Fitting an antibody to a lysine-rich patch of a Clostridium protein

A lysine near the end of a helix sits at the centre of this site, held by a glutamate from each antibody chain. It belongs to our target, a DUF3795 domain-containing protein from Clostridium, and the sequence here may be just one domain. All structures and binding effects below are predictions from modelling, not measurements.

The target: MGVAFKDVNFNELVNKLAPCCLEDEVCSTCTKEKCLIGYGKECIKGCLKNKVTYVENGYGNIPITDTKLYDKDYVITAIADILKRCKSCQENHYDNCIINVLRNCYEISLFGEGQEYQGSTFMYLNGLKSINEEMADKIFAKYSEK

The starting antibody Fv: VH: QVQLQQSGAELVKPGASVKLSCKASGYISEYEKVYWVKQRPGQGLEWIGEILPETGNTNFNEKFKSKATLTVDKSSSTAYMQLSSLTSEDSAVYYCTRNAAMEYWGQGTLVTVSA VL: DIQMTQSPASLSVSVGETVTITCRASENINNDLAWYQQKQGKSPQLLVYAADILEDGVPSRFSGSGSGTQYSLKINSLQSEDFGSYYCQHYSSSSTTFGGGTKLEIK

Structure prediction before any mutation:
Amino acid sequence: MGVAFKDVNFNELVNKLAPCCLEDEVCSTCTKEKCLIGYGKECIKGCLKNKVTYVENGYGNIPITDTKLYDKDYVITAIADILKRCKSCQENHYDNCIINVLRNCYEISLFGEGQEYQGSTFMYLNGLKSINEEMADKIFAKYSEK
Amino acid sequence: QVQLQQSGAELVKPGASVKLSCKASGYISEYEKVYWVKQRPGQGLEWIGEILPETGNTNFNEKFKSKATLTVDKSSSTAYMQLSSLTSEDSAVYYCTRNAAMEYWGQGTLVTVSA
Amino acid sequence: DIQMTQSPASLSVSVGETVTITCRASENINNDLAWYQQKQGKSPQLLVYAADILEDGVPSRFSGSGSGTQYSLKINSLQSEDFGSYYCQHYSSSSTTFGGGTKLEIK
């Protein structure tokens, strides 16, 4: 059971993902297989092409070796946006859901590893505080703005 | 890479039935539908129907609902379309495709219905 | 049932020209639209999906645009290999509908 295609705002996912992309000088020569943001773009494209929210082997294919320094503010904004959406559809998330795959990509770019999320924003943020309090506070601030 | 290999050309008589096959090479997701498309000589593309391998559920163009039967054998990664009560209007190339925006196309199967 | 009206039905143009092909849907289709190229004797090939996303490997002279009920495929600086037939497609969770096609011929 999963999130219905019509319930995912893919336009907003793209709007938050695209600014995270490093400039054309870097991205035009990068393989998408080794780029967290590039992988996210390919996942969104696949979902749009097939009208699904499921990403085949989504977690397994995340390019966890990507160590590029992404713009933290854009990534924080992207995670905050996902947390706002998760509040609206908490019951239907699953491991290879496009929402969870993208959130994991952002988490790896900020923290070096994926993070647990089980439908509670406050539990999630408390977990992040044990790893990086400054970053968790910034995410919460962004989540609270709108 | 996914490739779709369709069965060979068919020459059949009016009133007969024919069963076309579409075998995928490589991995097939049960969550991706198989589509069937008709193209008569010199004509455009016409959607026949679709089947979801996971459930066997089908949707049809109303025009083809009584003409075509769709099935899938998941163990062999092969989709089938049976066309019944053939007439000259059924003479066409038939394609199988995958994805809603049809990224993968079989090579087509020519069906010729001749008296 | 959604109907797709594709125009023009045929076009005679020269290499190097810019071509625009249009599709109109009978109701809002929320960018669930693809474009295909079919060369004589070959299977169709996907060019564009989700109205404006170019399929990998398709030359950048192709572009899709539009929203709501009106969509276009544009081919800049037409090449000799671009002649053939073009189709739009609306796709949904339960059905799909093709436009009538556009035959692109050498002038």

H: and L: mark the antibody's heavy and light chains, each numbered sequentially, and residues without a prefix are the target's. The central lysine is K49, which forms salt bridges with H:E103 and L:E55. Around it are K45, L48 and N50 in the helix, and K51, Y54 and E56 in the following loop. Each design is built on the current lead and compared with it.

Does binding rise after N to I at position H:99? Result: Yes, it is predicted to rise, and this becomes the current lead. The asparagine in CDR-H3 rested against N50, while isoleucine also reaches K49, probably suiting the greasy stem of that lysine. H:A100 gains a backbone hydrogen bond to N50, and H:E32 loses its hold there.

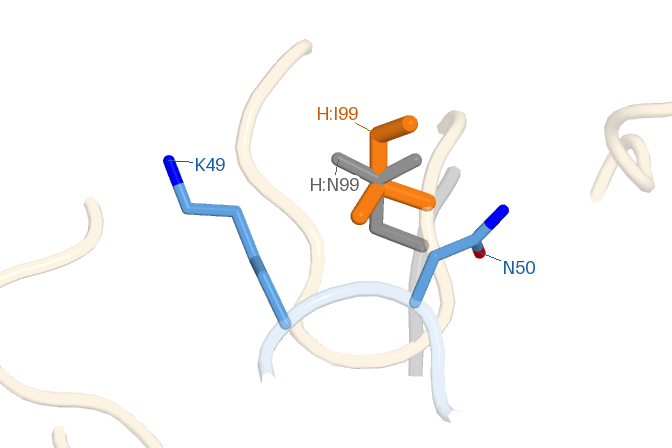
N to I at position H:99 beside target K49 and N50, with the old side chain gray, the new one orange and the target's residues blue. Each close-up shows one of several predicted models, with close polar atoms joined by dashes; the discussion ignores those that don't recur across predictions.

How does binding shift, if at all, with Y to W at position H:31 and Y to N at position L:91? Result: The prediction shifts sharply downward, with no reliable placement of the antibody. H:Y31 lay against Y54, while L:Y91 in CDR-L3 met K51 and hydrogen-bonded to the L48 backbone. Asparagine may be too short for that job, but either mutation could be responsible.

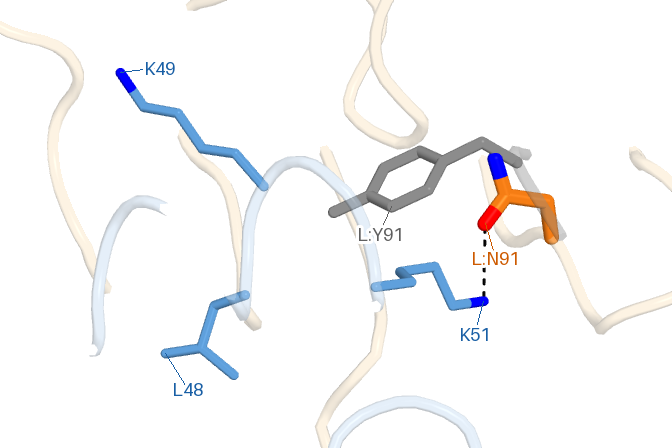
Y to N at position L:91, with target L48, K49 and K51.

Is the design with E to L at position H:32 and Y to H at position L:49 a poorer binder than the current lead? Result: Yes, it is predicted to be much poorer, and its docking is uncertain. Removing the glutamate should ease repulsion from E56, so suspicion falls on losing the framework tyrosine that covered K45 and K49. The pair leaves that unproven.

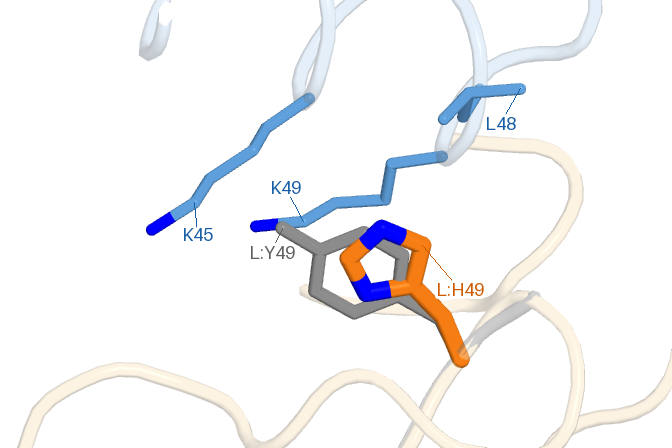
Y to H at position L:49, overlaid on the earlier pose, with target K45, L48 and K49.

Would S to Y at position L:92 with S to M at position L:94 outcompete the current lead? Result: Plausibly not; they look evenly matched in the model, so the lead stays. Serine and tyrosine alike only graze K51, and neither residue at L:94 keeps contact with the target. The added bulk seems to go unused.

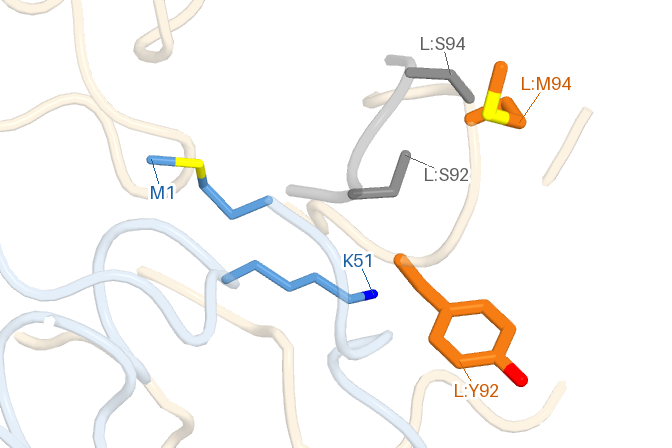
S to Y at position L:92 and S to M at position L:94, with target M1 and K51.

Does A to I at position L:50 favour or disfavour binding? Result: It strongly disfavours predicted binding, leaving no dependable model of the complex. The alanine in CDR-L2 just brushed L48. Although isoleucine suits leucine chemically, there is probably no room for it here.

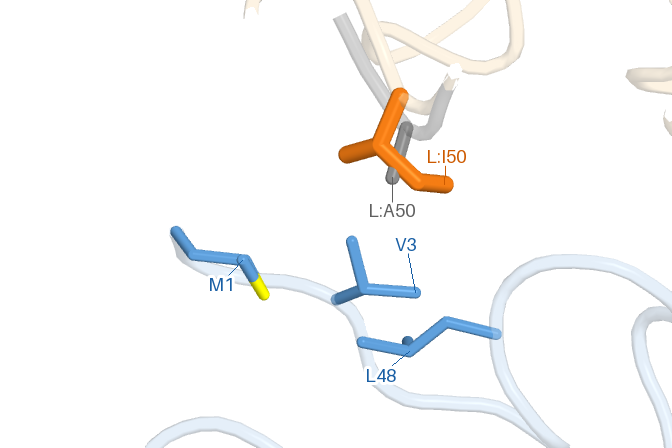
A to I at position L:50, with target M1, V3 and L48.

Do Y to S at position H:31 and I to R at position H:99 give better affinity? Result: No, predicted affinity is about equal, and neither is kept. Serine still contacts Y54, and arginine still lies along K49 and N50, though it brings positive charge near the lysine. New contacts elsewhere, including a salt bridge from L:D56 to K45, may offset that.

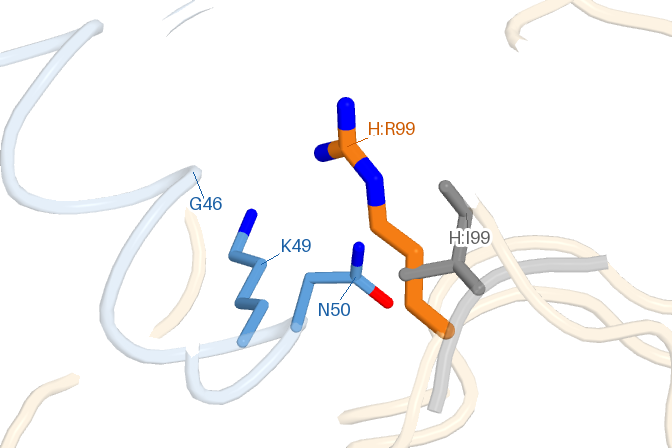
I to R at position H:99, with target G46, K49 and N50.

Does binding rise after S to H at position L:93? Result: No, it stays flat in the prediction, and the lead stands. Histidine skims K51 just as serine did, adding no firm interaction.

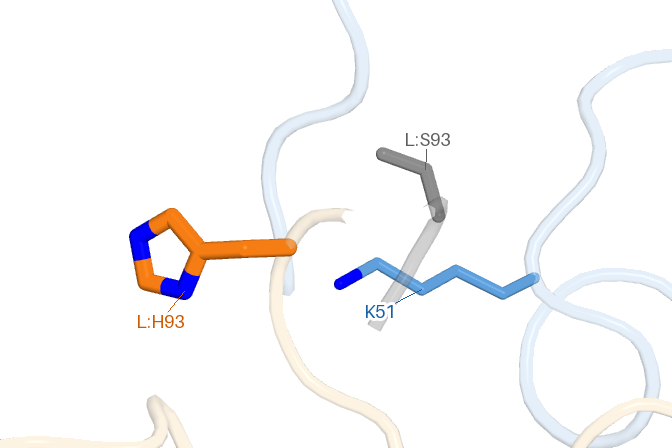
S to H at position L:93 near target K51, with the old binder overlaid on the new pose.

What happens to binding with Y to F at position L:91 and S to A at position L:94? Result: It is predicted to drop steeply, with no settled binding mode. Phenylalanine keeps the ring but lacks the hydroxyl for bonding to the L48 backbone. Since L:S94 had no lasting target contact, the hydroxyl is the likelier cause.

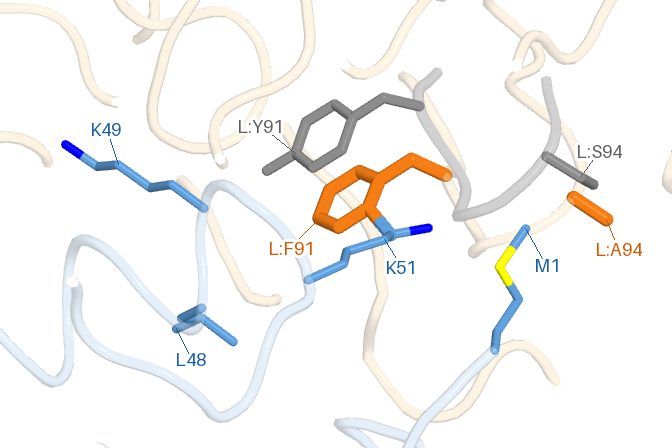
Y to F at position L:91 and S to A at position L:94, with target M1, L48, K49 and K51.

Do Y to M at position H:31 and Y to R at position L:49 make a poorer binder? Result: Yes, a far poorer one by prediction, and the model cannot place it with confidence. The tyrosines contacted Y54 and the K45/K49 pair, respectively. Arginine would put positive charge beside those lysines, a plausible problem, though methionine may contribute too.

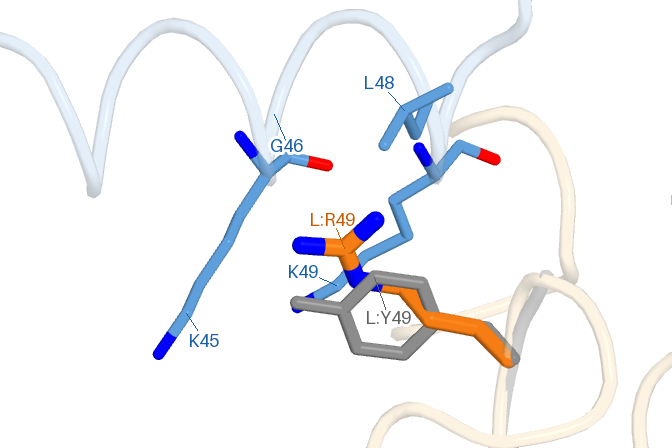
Y to R at position L:49, overlaid on the earlier pose, with target K45, G46, L48 and K49.

Would I to T at position L:53 with S to H at position L:94 outcompete the current lead? Result: No, it would be expected to lose. Threonine gives up the isoleucine's light touch on K45 and L48, L:94 stays out of contact, and H:A100 gains a backbone bond with K49. Lost hydrophobic cover may matter, but these small changes explain little.

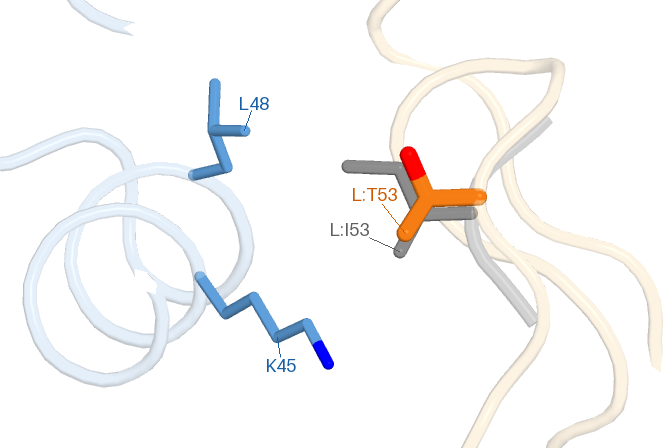
I to T at position L:53, with target K45 and L48.

Do D to W at position L:32 and D to N at position L:52 favour or disfavour binding? Result: They favour it in the model, and both enter the current lead. The aspartate in CDR-L1 formed a salt bridge with K51. Tryptophan gives that up but spreads across F5, F10, L48 and K51, and burying this largely hydrophobic surface probably outweighs the loss. L:52 has no stable contact either way, while elsewhere L:Y49 reaches L48, L:D56 pairs with K45 and H:E32 bonds to N50.

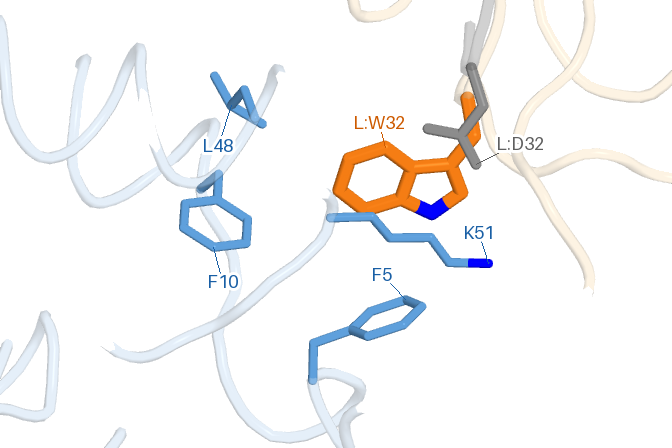
D to W at position L:32, with target F5, F10, L48 and K51.

Does Y to S at position H:31, on its own, give better affinity? Result: No, computed affinity is about equal, so tyrosine stays. A backbone hydrogen bond to Y54 gives way to a hydrogen bond to E56. The ring appears dispensable, which points toward the light-chain mutations in the earlier pairs that changed H:31, although those tried different side chains.

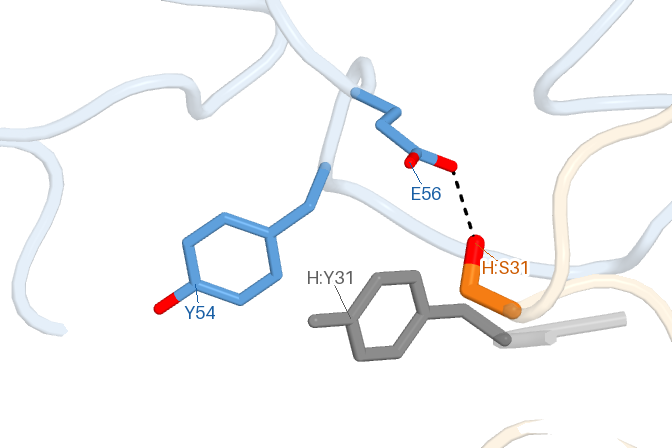
Y to S at position H:31, with target Y54 and E56.

Does binding rise after I to V at position L:53 and S to D at position L:92? Result: Yes, it is predicted to rise, and the pair joins the current lead. Valine keeps a faint contact with L48, while aspartate replaces a backbone hydrogen bond to K51 with a salt bridge. H:E32 loses its bond to N50. Giving K51 an acidic partner again is the likely benefit, though neither mutation is tested alone.

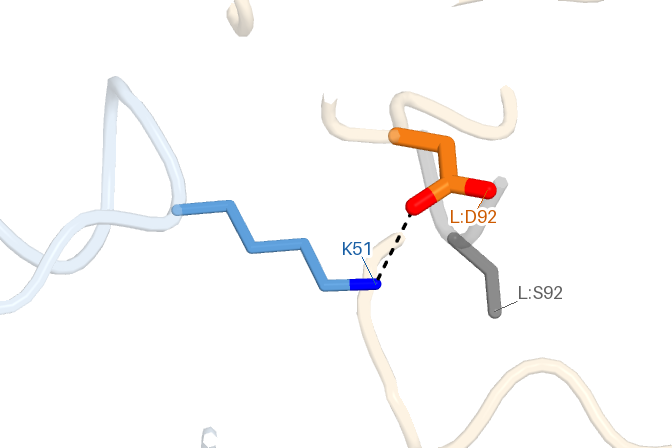
S to D at position L:92, with target K51.

Which way does binding shift, if at all, with A to Q at position H:100 and Y to D at position L:91? Result: Far downward in the prediction, with no trustworthy docking. H:A100 sat against N50 and bonded to it through its backbone, so glutamine may crowd that spot. Aspartate is probably too short to replace the tyrosine's contacts with K49 and the L48 backbone. Either could account for the drop.

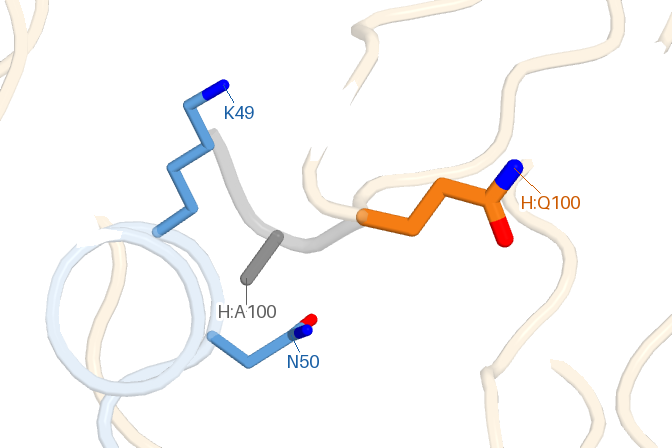
A to Q at position H:100, overlaid on the earlier pose, with target K49 and N50.

Is the design with W to I at position L:32 a poorer binder than the current lead? Result: Yes, it is predicted to be poorer. Tryptophan now spans V3, F5, F10, L48 and K51, whereas isoleucine reaches only V3 and K51. Being hydrophobic is apparently not enough without the breadth of the ring.

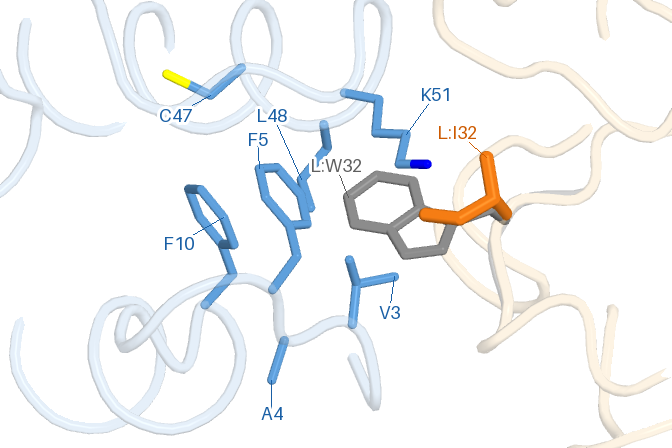
W to I at position L:32, with target V3, F5, F10, L48 and K51.

Would Y to F at position L:91 alone outcompete the current lead? Result: No, it would be expected to lose by a wide margin. The hydrogen bond to the L48 backbone disappears, the antibody shifts, and the ring only grazes K49 and K51. L:D92 also loses its salt bridge, suggesting that the hydroxyl helps position the whole interface.

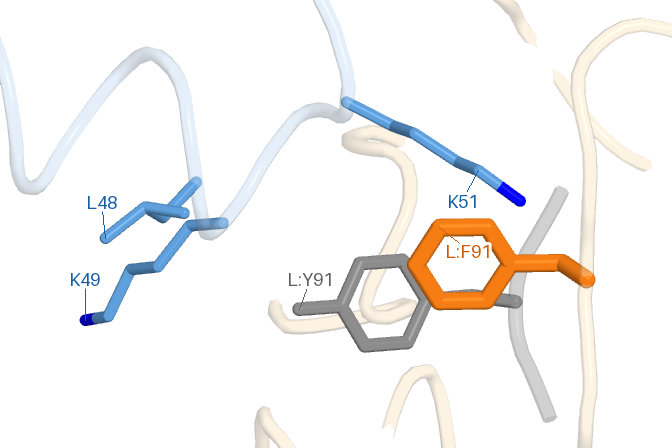
Y to F at position L:91, with target L48, K49 and K51.

Do W to D at position L:32 and N to D at position L:52 favour or disfavour binding? Result: They heavily disfavour predicted binding. Restoring the original aspartates brings back the salt bridge from L:32 to K51 but gives up its contacts with V3, F5, F10 and L48. With L:52 still out of contact, the lost tryptophan is the likely reason.

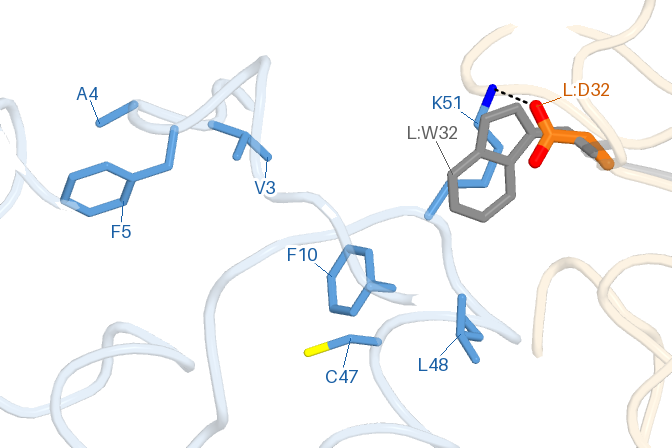
W to D at position L:32, with target V3, F5, F10, L48 and K51.

The best design overall carries H:I99, L:W32, L:N52, L:V53 and L:D92. It is predicted to bind far better than the start, with a confidently modelled interface.

Its sequence: VH: QVQLQQSGAELVKPGASVKLSCKASGYISEYEKVYWVKQRPGQGLEWIGEILPETGNTNFNEKFKSKATLTVDKSSSTAYMQLSSLTSEDSAVYYCTRIAAMEYWGQGTLVTVSA VL: DIQMTQSPASLSVSVGETVTITCRASENINNWLAWYQQKQGKSPQLLVYAANVLEDGVPSRFSGSGSGTQYSLKINSLQSEDFGSYYCQHYDSSSTTFGGGTKLEIK

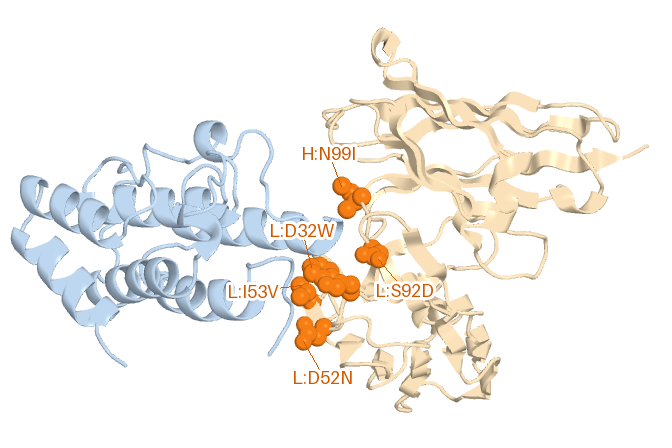
The final complex, with the target pale blue, the binder pale orange and side chains that differ from the start as orange spheres.

For this target, the predictions favour a broad aromatic side chain at L:32 to cover V3, F5, F10 and L48, and a tyrosine at L:91 whose hydroxyl reaches the L48 backbone. They also favour keeping L:Y49 across K45, L48 and K49. In the best model, acids meet the lysines: H:E103 and L:E55 at K49, L:D56 at K45 and L:D92 at K51. Isoleucine at H:99 improves on asparagine, apparently by reaching K49, while H:A100 and H:A101 supply backbone hydrogen bonds. Serine is tolerated at H:31, and bulk at L:92 to L:94 brings no predicted gain.

The predictions argue against enlarging L:A50, shrinking L:W32 or removing the L:Y91 hydroxyl. On the weaker evidence of paired mutations, they also discourage histidine or arginine at L:49, threonine at L:53 and glutamine at H:100.